The target is N5-carboxyaminoimidazole ribonucleotide mutase.

Target sequence: MPKVAVIMGSKNDWEYMREAVEILKQFGIDYEARVVSAHRTPEFMMQYAKEAEKRGIEVIIAGAGGAAHLPGMVASLTSLPVIGVPIPSKNLNGLDSLLSIVQMPYGVPVATVAIGGAKNAALLAIRILGIKYKELADKIKKFSEDMRNDVLSTRLEA

Starting minibinder sequence: SPSVDEIVRRIRASGKDPDRRTAREALALLSGRAGSDPDEARELADRITELYPELENPLRVHAGYAARAGPDDEETFDEAVDNLKALFRQA

None of these binders has been made or tested, so every structure and binding effect described here is a prediction.

## Design 1

What happens when the starting binder takes the mutations Asn83 to Met and Gln90 to Asn?

Result: The design is predicted to bind better and becomes the parent sequence, the base for further mutations. In helix 5, Asn83 touches only target Pro42, whereas Met83 also reaches Ala38, Met45 and His69. Asn90 keeps glutamine's contacts with target Met46 and Lys50, while binder Arg68 loses its hydrogen bond to target Gln103. Methionine's broader nonpolar packing probably helps, though neither mutation is tested alone.

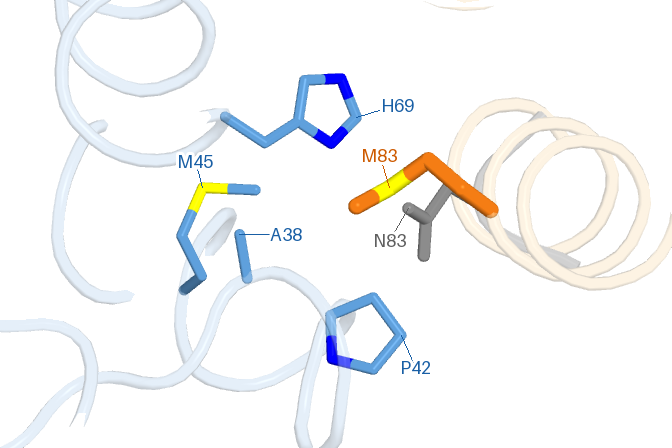
Asn83 to Met, with the old side chain gray, the new one orange, and target Ala38, Pro42, Met45 and His69 blue. Each close-up shows one of several predicted models, with close polar atoms joined by dashes; the text follows the consensus of the predictions, so the two can differ.

## Design 2

How does helix 4 respond to His62 to Trp, Gly64 to Arg and Tyr65 to Asp?

Result: Together they are predicted to be harmful, so the parent sequence stays. Trp62 gives up a hydrogen bond to target His69 and adds packing against Met73, while Asp65 now hydrogen-bonds to that histidine. Arg64 bonds to the target backbone at Ser100 and Gln103. Binder Glu54 loses its salt bridge to target Lys50, but the contacts do not clearly explain the decline.

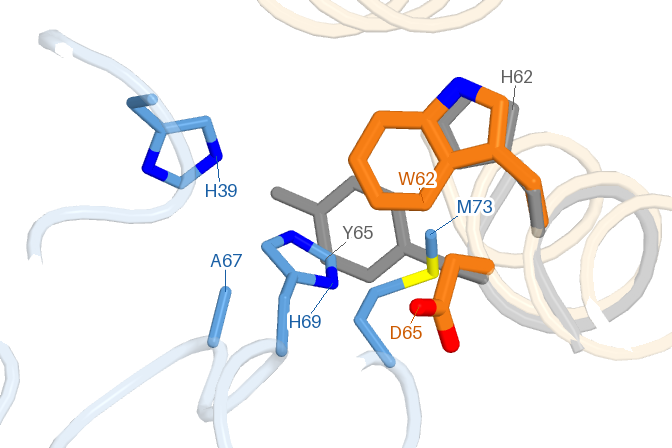
Tyr65 to Asp and His62 to Trp beside target His39, Ala67, His69 and Met73.

## Design 3

What if His62 to Trp and Tyr65 to Asp come with Ala80 to Leu instead?

Result: This combination is predicted to be helpful and becomes the parent sequence. Trp62 rests against target Met73, Asp65 hydrogen-bonds to target His69, and Leu80 reaches the same histidine from helix 5, where alanine makes no lasting contact. Binder Glu54 again loses its salt bridge, so that loss alone cannot explain design 2. Adding leucine, omitting arginine, or both could make the difference.

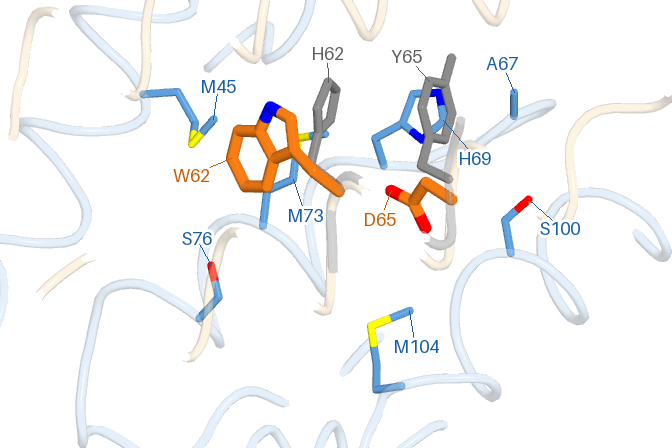
Tyr65 to Asp and His62 to Trp near target Met45, His69, Met73 and Met104.

## Design 4

What do two leucines, Trp62 to Leu and Met83 to Leu, do?

Result: They are predicted to be harmless but bring no gain, and the parent sequence stands. Leu62 loses touch with target Met73, and Leu83 trades target Ala38, His39 and Met73 for Pro42. Binder Leu87 picks up target Met73, so nonpolar packing may simply be redistributed.

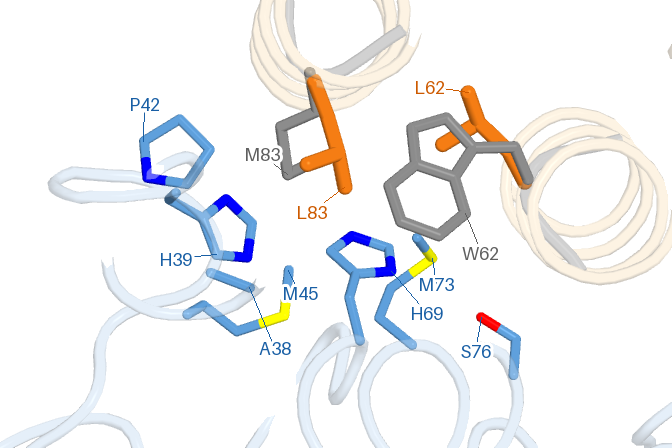
Met83 to Leu and Trp62 to Leu among target Ala38, His39, Pro42 and Met73.

## Design 5

How do Asn57 to Thr and Trp62 to Phe fare in helix 4?

Result: The design is predicted to bind far worse and is dropped. In the parent sequence, Asn57 lies against target Ser76 and Val108, and Trp62 against target Met73. The variant cannot be placed reliably on the target, leaving no contacts to show which mutation matters.

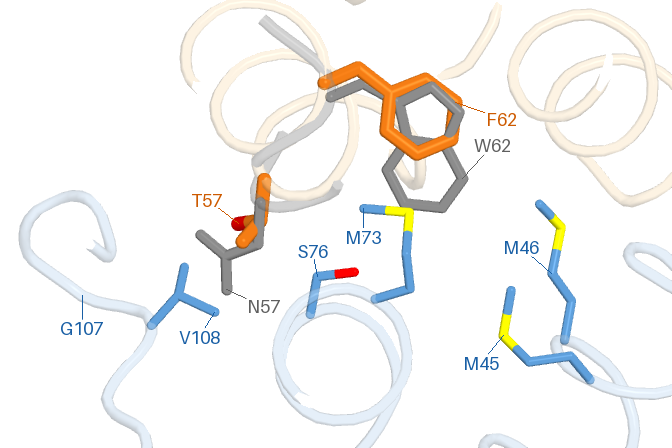
Asn57 to Thr and Trp62 to Phe with target Met73, Ser76 and Val108.

## Design 6

What follows from Arg68 to Ser and Ala86 to His?

Result: The pair is predicted to be very harmful and is not kept. His86 adds packing against target Met46 and a hydrogen bond to Glu43. However, the short Ser68 in helix 4 loses arginine's packing and backbone hydrogen bond at target Gln103. Binder Val61 and Leu80 also part from target Met104 and His69, respectively. These losses apparently outweigh the gains.

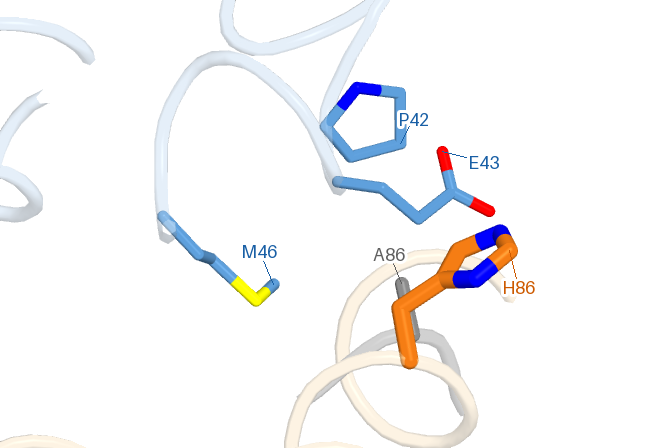
Ala86 to His beside target Pro42, Glu43 and Met46.

## Design 7

What is the effect of Asp65 to Ser, Arg68 to Val and Glu79 to Asp?

Result: This design is predicted to bind much worse, so the parent sequence remains. Ser65 only grazes target His69, losing aspartate's hydrogen bond. Val68 no longer holds target Gln103, and Asp79 hardly reaches target His39, where glutamate packs. All three side chains are shorter, suggesting that reach matters.

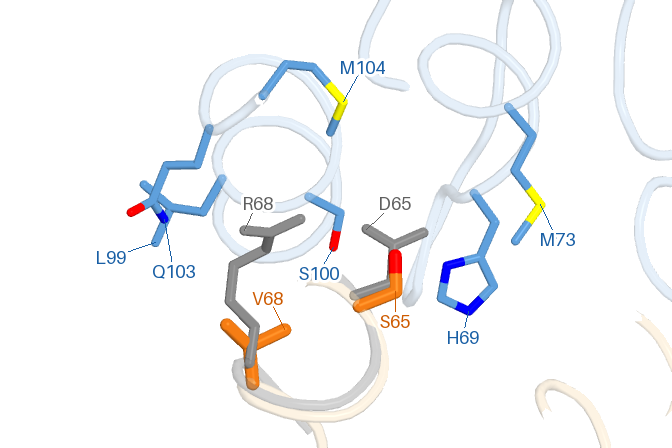
Asp65 to Ser and Arg68 to Val near target His69, Leu99 and Gln103.

## Design 8

How does the binder take Asp5 to Ala together with Asp65 to Trp?

Result: The mutations are predicted to be strongly harmful and are discarded. Position 5, in helix 1, makes no lasting target contact either way. Trp65 spreads over target His69, Gly72, Met73 and Met104 and bonds to the backbone of Ser100, but forfeits the His69 hydrogen bond. Binder Val61 loses target Gly72, Met73 and Ser76, so the bulky ring may displace its neighbor.

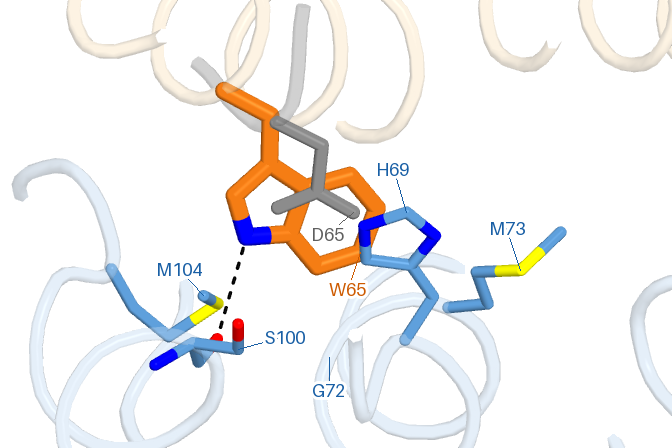
Asp65 to Trp among target His69, Gly72, Met73, Ser100 and Met104.

## Design 9

What comes of Pro58 to Ile, Thr76 to Trp and Met83 to Arg?

Result: Binding is predicted to be far worse, and the parent sequence is retained. There, Pro58 sits against target Ser76 and Leu77, Thr76 skims target His69, and Met83 meets target Ala38, His39 and Met73. The variant has no dependable bound arrangement. Putting a charge in methionine's largely nonpolar site may be costly, but the other mutations could also be responsible.

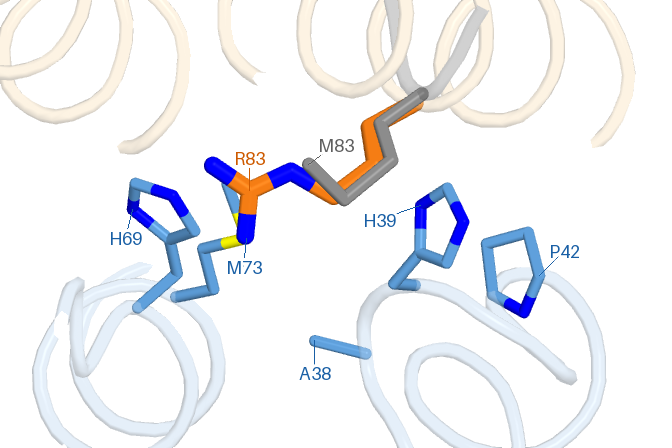
Met83 to Arg, overlaid on the parent sequence's pose, with target Ala38, His39 and Met73.

## Design 10

Where do Trp62 to Val and Thr76 to Tyr lead?

Result: The design is predicted to bind worse and is set aside. Val62 still touches target Met73, and Tyr76 in helix 5 packs against target Ala67 and His69, where threonine has little contact. Binder Met83 and Leu87 gain contacts, while Val61 loses target Ser76. The contacts offer no clear explanation.

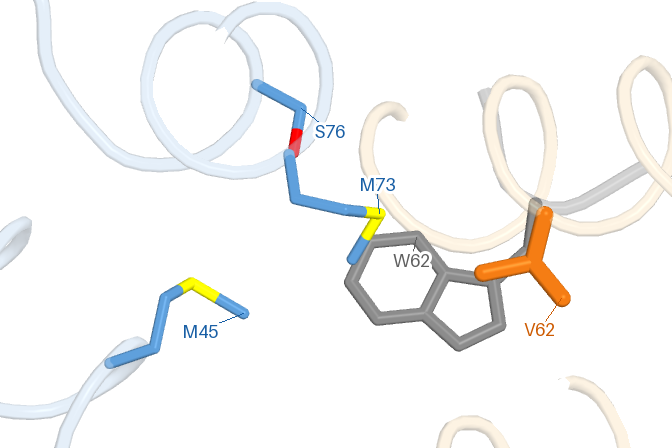
Trp62 to Val beside target Met45, Met73 and Ser76.

## Design 11

What about Asp65 to Glu, Glu79 to Asp and Leu87 to Gln?

Result: The set is predicted to be very harmful and is not carried forward. The original residues meet target His69, His39 and Met46, respectively, whereas the variant's placement is uncertain. Both acidic swaps preserve charge, so altered reach or a polar amide replacing leucine is a plausible cause.

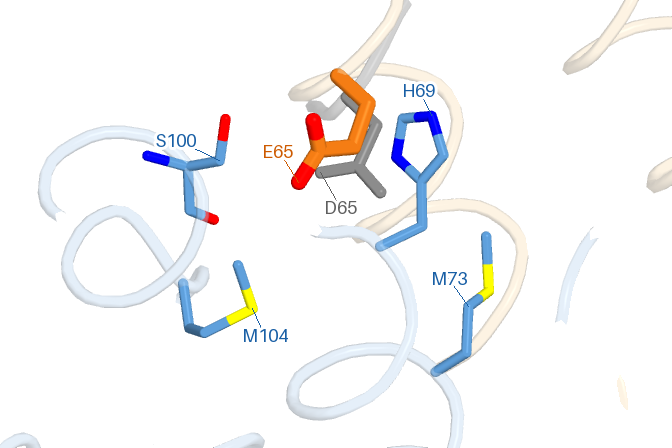
Asp65 to Glu near target His69, Met73, Ser100 and Met104.

## Design 12

How do Arg68 to Asn, Leu80 to Ile and Met83 to Asn affect binding?

Result: The variant is predicted to bind far worse, leaving the parent sequence in place. No trustworthy complex emerges. The mutations may disturb Arg68's bond to target Gln103, Leu80's fit against target His69, or Met83's nonpolar packing, but their effects cannot be separated.

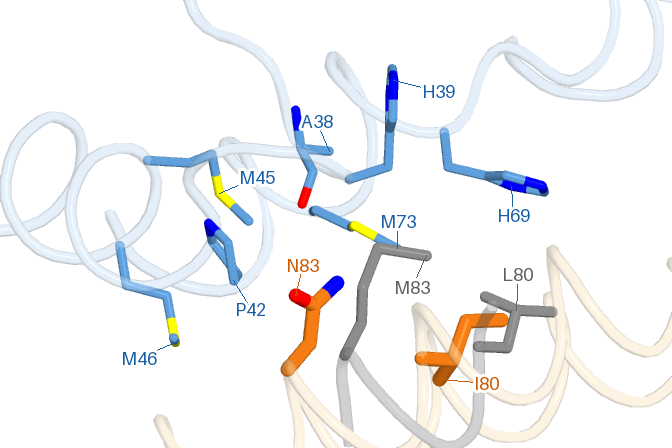
Met83 to Asn and Leu80 to Ile with target Ala38, His39, His69 and Met73.

## Design 13

What changes with Arg60 to Met and Ala86 to Leu?

Result: These are predicted to be highly harmful and are dropped. Met60 in helix 4 still touches target Pro105 but cannot donate arginine's hydrogen bond to the Tyr106 backbone. Leu86 exchanges target Glu43 for Met46, while binder Leu80 loses target His69. The missing bond, a shift in helix 5, or both may be responsible.

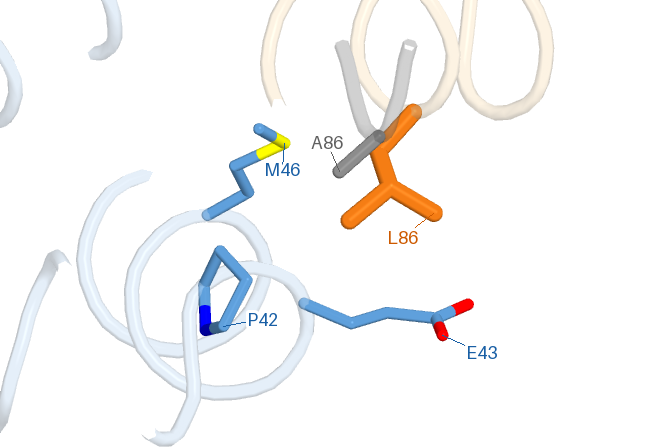
Ala86 to Leu beside target Pro42, Glu43 and Met46.

## Design 14

What happens with Gly64 to Arg and Asn90 to Gln?

Result: The design is predicted to bind better and becomes the parent sequence. Where glycine has no stable contact, Arg64 hydrogen-bonds to the target backbone at Ser100 and Gln103 and lies against Pro105. The longer Gln90 keeps target Met46 and Lys50, adding Glu43 packing and a Gln47 hydrogen bond. Binder Arg68 shifts to target Leu99 and the Gln103 side chain. Arg64 also appears in design 2, so its value may depend on context, or Gln90 may supply the gain.

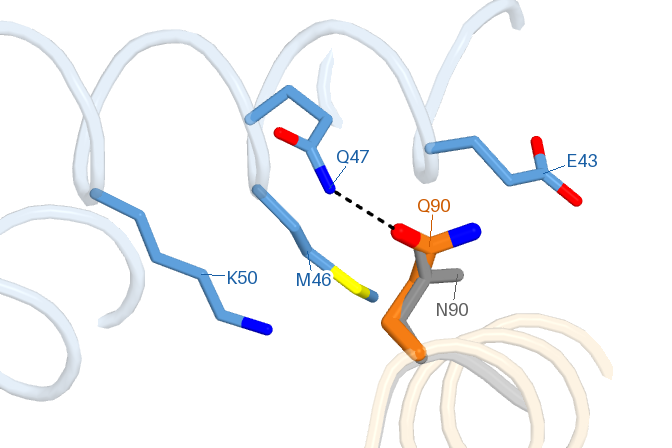
Asn90 to Gln among target Glu43, Met46, Gln47 and Lys50.

## Design 15

How do Asn57 to Glu and Leu80 to Tyr play out?

Result: They are predicted to be severely harmful, and the parent sequence is kept. The variant finds no convincing position on the target. A new charge near target Ser76 and Val108, or a large ring against target His69, might fit poorly where asparagine and leucine pack.

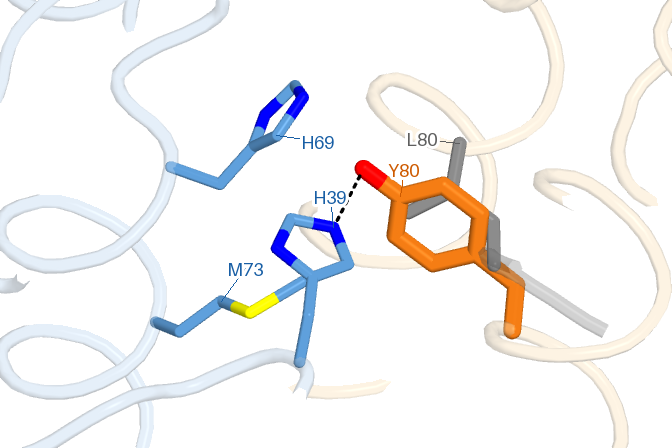
Leu80 to Tyr near target His39, His69 and Met73.

## What the predictions favor

Design 14 is the best overall and is predicted to bind far better than the start. It carries His62 to Trp, Gly64 to Arg, Tyr65 to Asp, Ala80 to Leu and Asn83 to Met, with Gln90 restored.

Final sequence: SPSVDEIVRRIRASGKDPDRRTAREALALLSGRAGSDPDEARELADRITELYPELENPLRVWARDAARAGPDDEETFDELVDMLKALFRQA

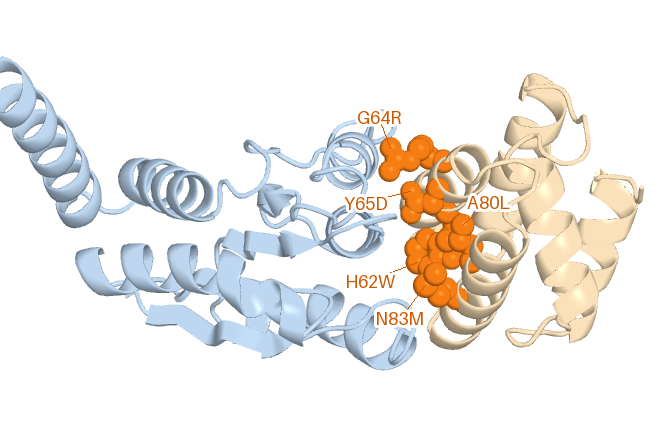
The final complex, with the target pale blue, the binder pale orange, and side chains that differ from the start as orange spheres.

Because the mutations come in groups, preferences at single positions are inferences. On binder helix 4, the predictions favor compact Asn57, Pro58 and Val61 around target Ser76, a large nonpolar residue at 62, and Asp65 hydrogen-bonding to target His69. Arginines at 60, 64 and 68 offer long hydrogen-bond donors to the target stretch from Ser100 to Tyr106.

On helix 5, they favor nonpolar side chains at 80, 83 and 87 against target His69, Met73 and Met46, and a small Ala86. Longer polar residues complete the interface: Glu79 meets target His39, Arg89 forms a salt bridge with target Glu43, and Gln90 bonds to target Gln47.

Leucines at binder positions 62 and 83 are tolerated together. The predictions disfavor combinations that replace Asn57, Arg60, Asp65 or Arg68, shorten Glu79, enlarge Ala86, put aromatic rings at 76 or 80, or make 83 or 87 polar.